The binder, a nanobody, covered a mostly helical surface of an HTH OST-type domain-containing protein. The site included an acidic loop and, on a neighboring helix, a basic patch. All structures and binding outcomes here were computed by a model, and none was measured experimentally.

Target sequence: MQLSEGTGHSESPESATEYLRSAVEASSDDNGWASLSNVGGLIVKRYPDFDARTYGYAKLSKLIRSLDAFELCSSHTQGKQAVLYVREKKHYD

Starting binder: DVQLQASGGGSVQAGGSLRLSCVASQNIDDFLLLGWYRQVPGSQRERVALISWDGTKIAGSVEGRFTISRDNAKNSIYLQMNNLKPEDSAVYYCRAGDFRSYWGQGTQVTVSS

Folding the sequences together gives this model.
């Protein structure tokens, strides 16, 4: 279900793209993958008022999925919770 | 807007050293990332080294040879390049990232065998 397109909240998703690029790059490994929790933690420490809901999304992962600049993948651990990873697409356009 | 000025490139023999400098037009203390990237014509720009608030990252291809550092009082970022090899020849760009990424104009490094 695509509920994010055309939302009228206070900021456009595109305004977050460069900031998210910086946070993903700062958190990423040599292959460009960063855990979503590290990305989120870094953003909140620098910008404590950051909230995906400003851009019309309930969660950071949904905001990131709405942006064409990023790809997400998940992995599973013995803890049964999927861990989300994010990478910029700039290396594979 | 932040302006970044890169310098320190040049020609050097293999095995030599260079130190690149990047001066920002404003305070750099709180950027999410500061870094150096390089590009050979016809290739994508690749990451060489980063400083973030949680430490430094160095590309595996230059690990043990390159070191990134900063001097906040001078609004400057440095790349110390030791034991240079011909494959390190490229234009080197500095970057500062926050809500926007700012890039320096580049400085050419040429390493001859």
């Amino acid at each position: 279900m695509q509920l994010s397109e055309g939302t009228g909240h206070s900021e456009s998703p595109e305004s977050a793209t460069e900031y998210l690029r910086s946070a993903v790059e700062a958190s990423s490994d040599d292959n460009g993958w960063a855990s979503l929790s590290n990305v989120g933690g870094l953003i909140v420490k620098r910008y404590p008022d950051f909230d995906a809901r400003t851009y019309g999304y309930a969660k950071l992962s949904k905001l990131i999925r709405s942006l064409d600049a990023f790809e997400l993948c998940s992995s599973h651990t013995q803890g049964k919770q999927a861990v989300l990873y994010v990478r910029e697409k700039k290396h594979y356009d | 807007d932040v302006q970044l000025q890169a310098s320190g490139g040049g020609s050097v023999q293999a095995g030599g050293s260079l130190r690149l400098s990047c001066v920002a037009s404003q305070n750099i203390d709180d950027f999410l990332l500061l870094g150096w990237y390089r590009q050979v014509p016809g290739s994508q720009r690749e990451r060489v080294a980063l400083i973030s608030w949680d430490g430094t990252k160095i590309a595996g291809s230059v690990e043990g040879r390159f070191t990134i550092s900063r001097d906040n009082a001078k609004n400057s970022i440095y790349l110390q390049m030791n034991n240079l090899k011909p494959e390190d020849s490229a234009v080197y760009y500095c970057r500062a990232g926050d809500f926007r990424s700012y890039w320096g104009q580049g400085t050419q490094v040429t390493v001859s065998s």

Numbering ran sequentially along each chain, without an antibody scheme. Initially, binder Leu32 and Leu33 lay against the target helix around Ser22, while binder framework residues Tyr37 and Arg47 engaged target Glu25. CDR2 reached target Leu42 and Lys45, and CDR3 met target Tyr19, Arg46 and Tyr47. Each binder edit was compared with the baseline, the best design up to that round.

## Round 1: S52R

S52R in CDR2 reduced predicted binding. The serine had only grazed target Ala26, and with arginine the complex could not be modelled reliably. The long, charged side chain may have lacked room.

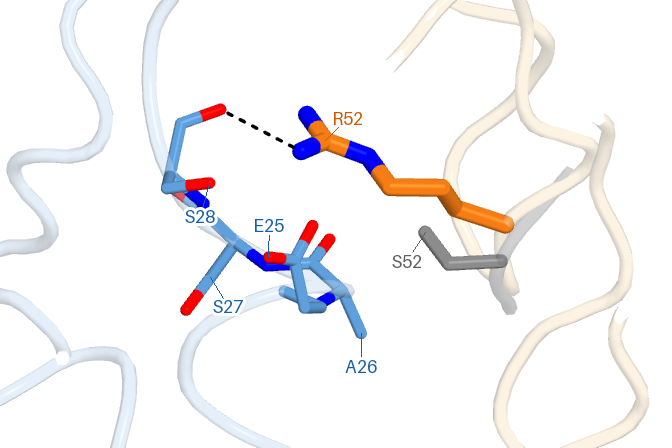
S52R near target Glu25 to Ser28, with the old side chain gray, the new one orange and target residues blue. In every panel, a dashed line is a polar contact in that particular model; a bond that most other predictions lack is treated as absent in the text.

## Round 2: F99I

With F99I in CDR3, predicted binding was essentially unchanged. Isoleucine rested against target Tyr19 and Tyr47 as phenylalanine had, suggesting that an aromatic ring was dispensable. Binder Gln44 also gained contact with target Tyr92, but the edit was not kept.

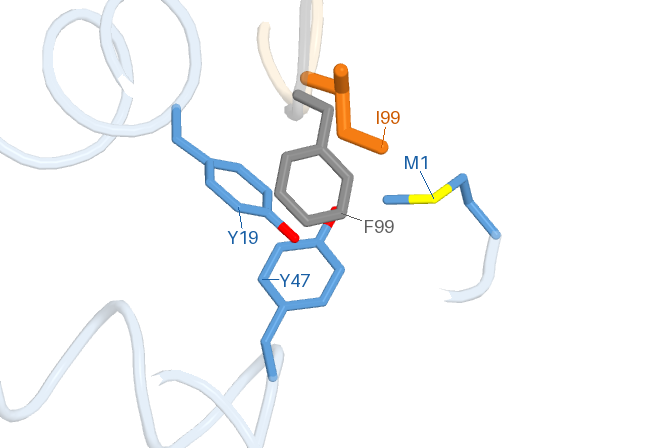
F99I with target Tyr19 and Tyr47.

## Round 3: L33R

L33R in CDR1 was computed to be strongly unfavorable. Leucine had fitted against target Ser22, Glu25 and Ala26, whereas the variant had no dependable placement. Despite the nearby glutamate, this close-packed spot probably suited a nonpolar group better than a bulky charge.

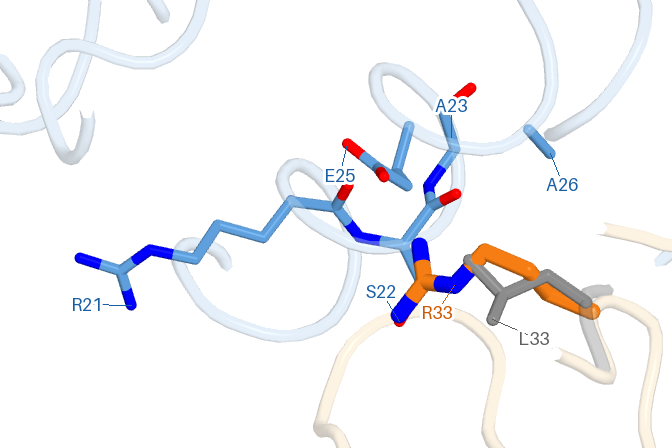
L33R, overlaid on the baseline pose, with target Ser22, Glu25 and Ala26.

## Round 4: D30E

D30E in CDR1 left predicted binding about the same. Glutamate preserved the backbone hydrogen bond to target Arg46 and added a salt bridge to it, perhaps too exposed to water to contribute much. Aspartate stayed in the baseline.

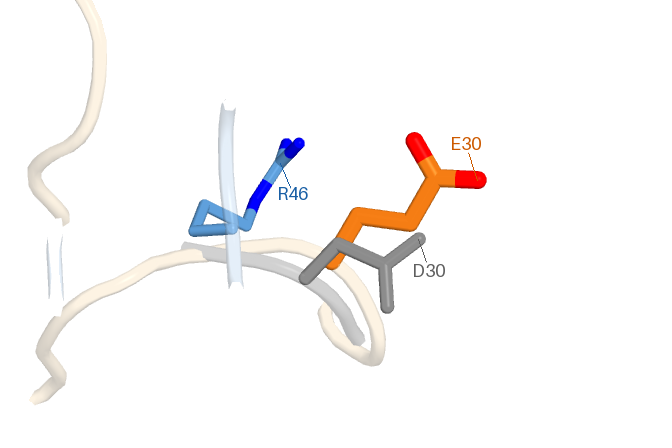
D30E beside target Arg46.

## Round 5: W53D

Predicted binding was improved by W53D in CDR2. Tryptophan had lain against target Leu42 and Lys45. Aspartate kept the Lys45 contact, added a backbone hydrogen bond to it and formed a salt bridge with target Arg46, plausibly complementing the basic patch.

Arg46 also changed partners, gaining backbone hydrogen bonds from binder Asp29 and Phe31 while losing its contacts with binder Asp30, Leu32 and Asp98. This variant became the baseline.

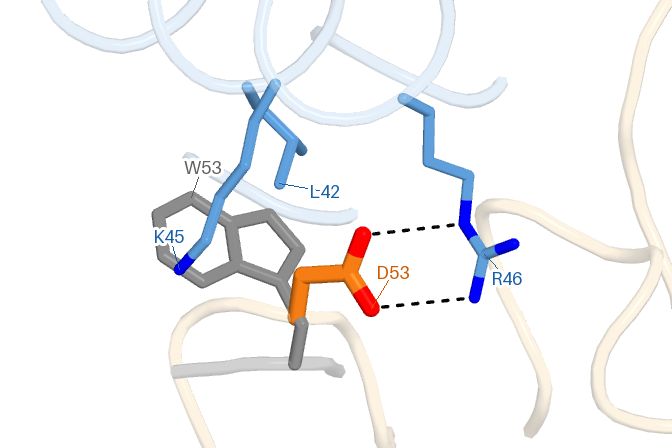
W53D with target Leu42, Lys45 and Arg46.

## Round 6: D53M

D53M, at the same position, improved predicted binding further and was carried forward. Methionine gave up the aspartate's polar bonds and nestled against target Lys45 and Arg46. Binder Asp30 and Leu32 regained contact with Arg46, displacing binder Asp29 and Phe31.

A charge was thus not required here. A flexible nonpolar chain may have matched the hydrocarbon stems of the two basic residues better than either a short acid or a rigid ring.

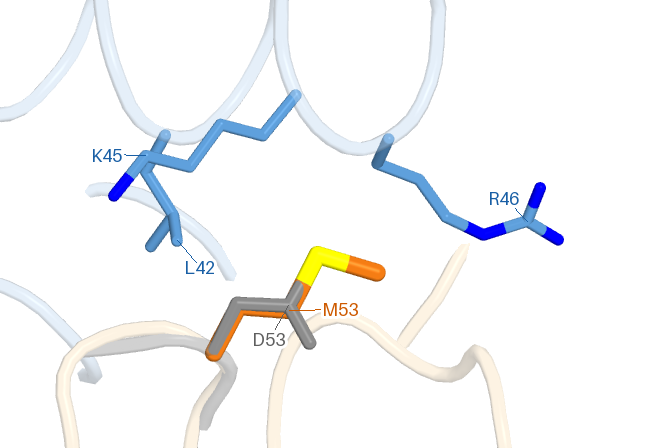
D53M with target Leu42, Lys45 and Arg46.

## Round 7: L50K

L50K in CDR2 was computed to be unfavorable. Leucine had packed against target Glu25 and Ala26. Lysine kept the Ala26 contact and hydrogen-bonded to the backbone of target Glu25, Ala26 and Ser28, but binder Arg47 lost its salt bridge with target Asp30. The new bonds may not have repaid the cost of partly burying a charge.

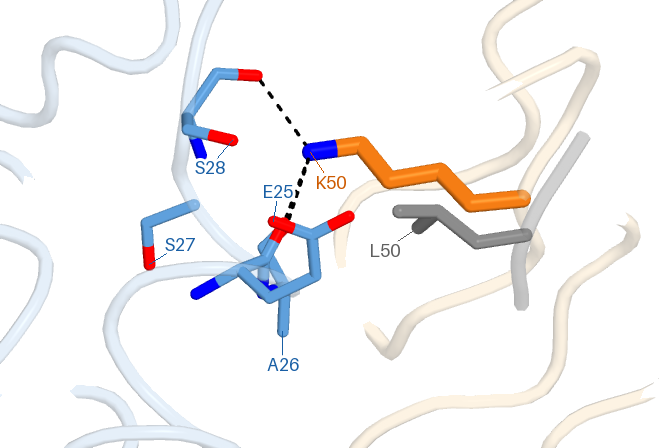
L50K with target Glu25 to Ser28.

## Round 8: D98L

Predicted binding fell sharply with D98L in CDR3. Aspartate had made a salt bridge with target Arg46, a hydrogen bond to target Tyr47 and a backbone hydrogen bond to target Ser22. The leucine variant gave no credible complex, probably because its side chain could replace neither the charge nor the bond to tyrosine.

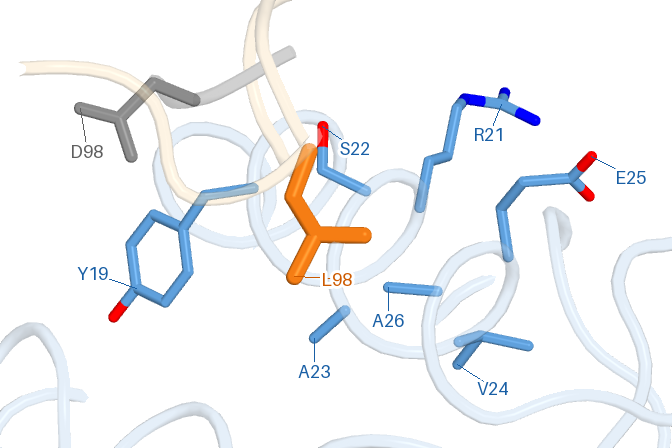
D98L, overlaid on the baseline pose, with target Tyr19 and Arg21 to Ala26.

## Round 9: F99L

F99L in CDR3 improved predicted binding and entered the baseline. Leucine touched target Tyr19 and Tyr47, just as phenylalanine and isoleucine had, while binder Leu50 lost contact with target Ala26. The contacts did not explain the gain, although leucine's shape may have fitted the tyrosines better.

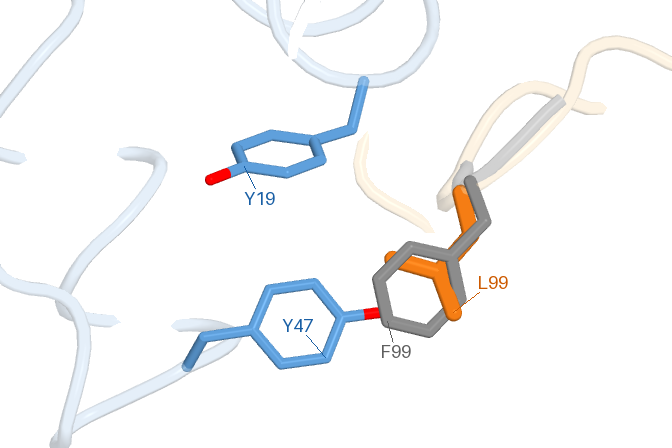
F99L with target Tyr19 and Tyr47.

## Round 10: G97V

G97V in CDR3 greatly reduced predicted binding. Glycine had just brushed target Ser22, and the valine variant could not be positioned with confidence. A branched side chain may have crowded the helix or distorted the loop leading into binder Asp98.

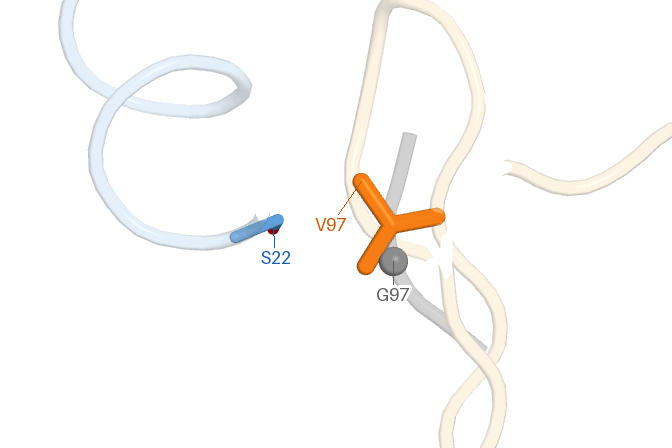
G97V near target Ser22.

## Round 11: D54S

With D54S in CDR2, predicted binding was reduced. Aspartate had formed a salt bridge with target Lys45, whereas serine only skimmed target Leu42. Loss of the charge pair was the likely cause.

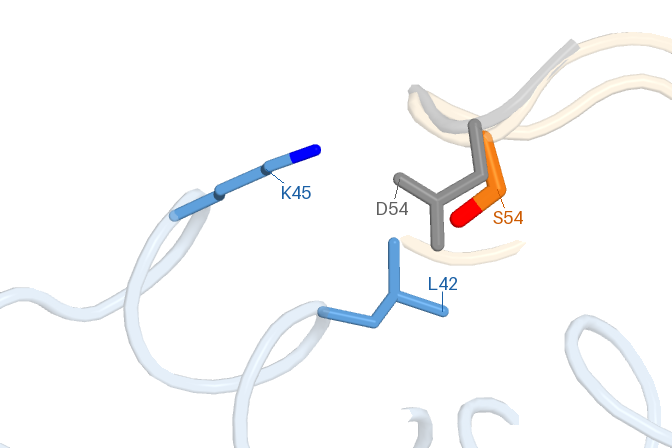
D54S with target Leu42 and Lys45.

## Round 12: D54F

D54F was computed to be highly unfavorable. Phenylalanine exchanged the salt bridge with target Lys45 for packing against target Ala26, Ser27, Asn38 and Leu42. Nearby, binder Ser52, Met53 and Lys57 lost their contacts with target Leu42, Arg46 and Ser27, respectively. The ring apparently disturbed CDR2 as well as removing the charge, and new contacts elsewhere did not compensate.

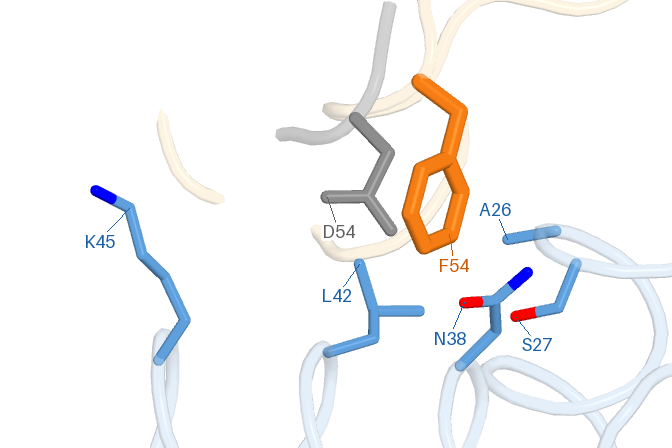
D54F with target Ala26, Ser27, Asn38, Leu42 and Lys45.

## Round 13: G55Q

G55Q in CDR2 reduced predicted binding. Neither residue touched the target consistently, though target Leu42 switched its contact from binder Ser52 to Met53. Direct contacts offered no explanation, but glycine may have permitted a turn that glutamine strained.

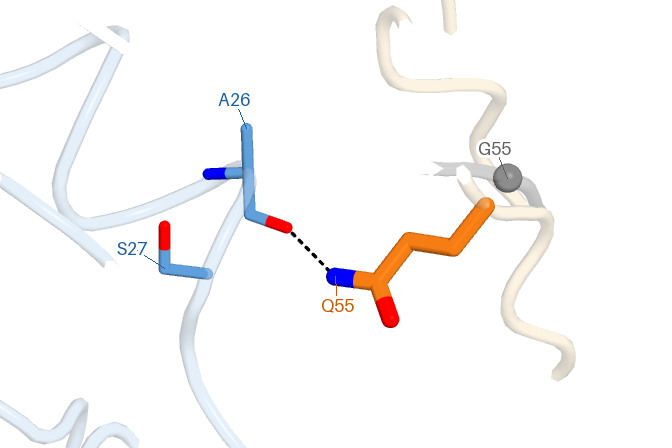
G55Q with target Ala26 and Ser27.

## Round 14: F31D

A large reduction in predicted binding followed F31D in CDR1. Phenylalanine had made only marginal contact with target Arg46, yet the aspartate variant had no reliable binding orientation. So slight a contact could hardly explain this, and the ring may instead have supported the loop's fold.

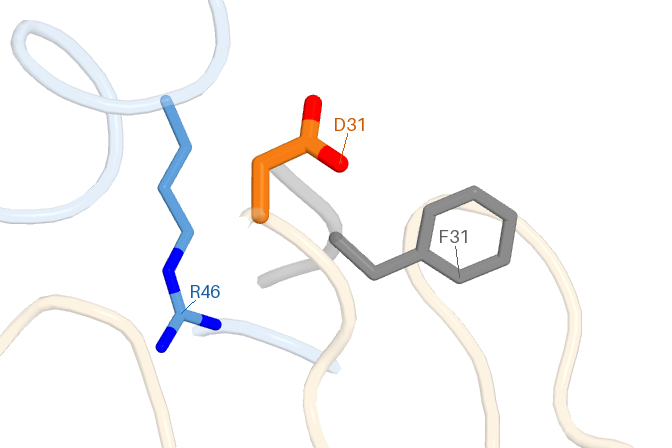
F31D near target Arg46.

## Round 15: D30R

For D30R in CDR1, predicted binding was greatly reduced. Aspartate had rested against target Arg46 and bonded to it through the backbone. Arginine made backbone hydrogen bonds to target Arg46 and Tyr47, but binder Asp98 lost its bonds to both. Since glutamate had been tolerated, a positive charge beside the basic patch was the probable difficulty.

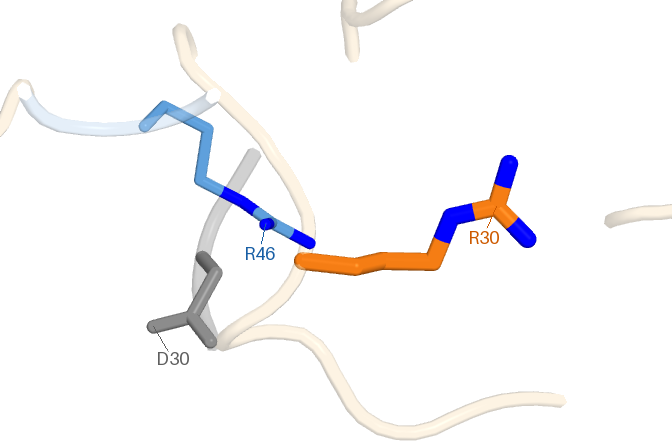
D30R beside target Arg46.

## Round 16: K57R

K57R in CDR2 made no clear difference to predicted binding and was not retained. Arginine kept the lysine's contact with target Ser27 and added hydrogen bonds to the backbone of target Ala26, Ser27 and Ser28. These may simply have replaced bonds to water.

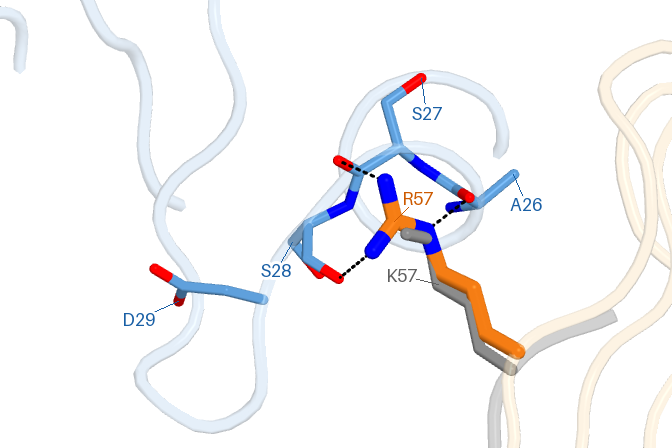
K57R with target Ala26 to Asp29.

## Round 17: D54W

D54W in CDR2 was computed to be strongly unfavorable. Tryptophan hydrogen-bonded to target Ser27 and leaned on Ser27, Asn38 and Leu42, but the salt bridge with target Lys45 was gone. Binder Leu32, Leu33 and Ser52 each lost a contact too. All three replacements at this position suggested that the charge mattered and that added bulk compounded its loss.

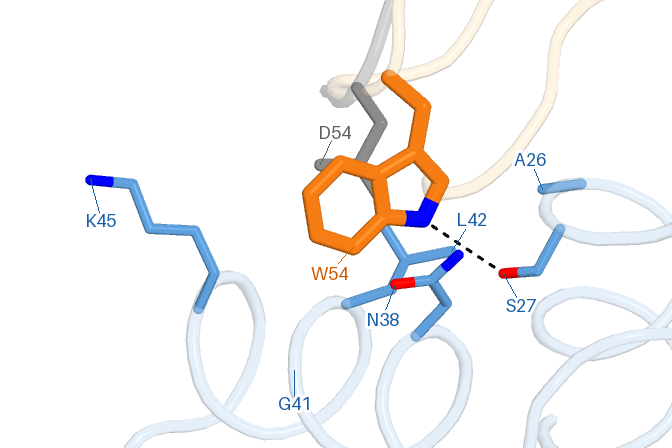
D54W with target Ser27, Asn38, Leu42 and Lys45.

## The resulting design and the target's preferences

The best design was the round 9 baseline, carrying W53M/F99L. Its interface was modelled with confidence, and its predicted binding was greatly improved over the start.

Final binder: DVQLQASGGGSVQAGGSLRLSCVASQNIDDFLLLGWYRQVPGSQRERVALISMDGTKIAGSVEGRFTISRDNAKNSIYLQMNNLKPEDSAVYYCRAGDLRSYWGQGTQVTVSS

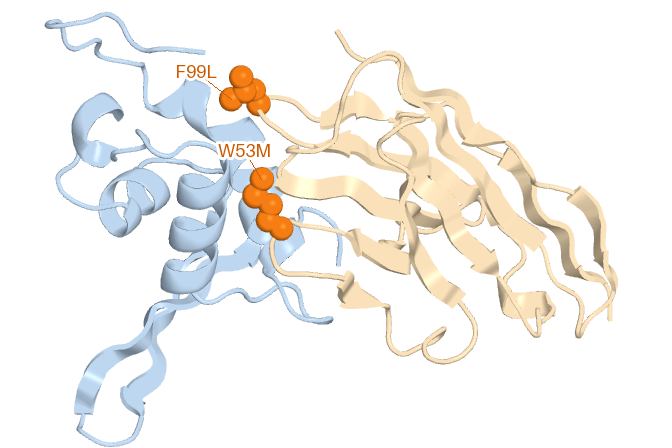
The final complex, with the target pale blue, the binder pale orange and the side chains at W53M/F99L as orange spheres.

At the target's basic patch, the predictions favored acids at binder positions 54 and 98, paired with Lys45 and Arg46, and methionine at 53 along those residues' stems. Either acid served at binder position 30. Against target Tyr19 and Tyr47, leucine at 99 was preferred to phenylalanine or isoleucine.

Around target Glu25 and Ala26, the predictions favored keeping binder Leu33 and Leu50. Binder Leu32, Tyr37 and Arg47 also carried the modelled interface, the last two through polar bonds to Glu25, but were never varied.

The predictions argued against positive charges at binder positions 30, 33, 50 and 52, and against aromatic bulk at 54. They also favored preserving binder Phe31, Gly55 and Gly97, despite their scant contact with the target. Additional hydrogen bonds or packing alone did not ensure improved predicted binding, especially when an existing salt bridge was lost.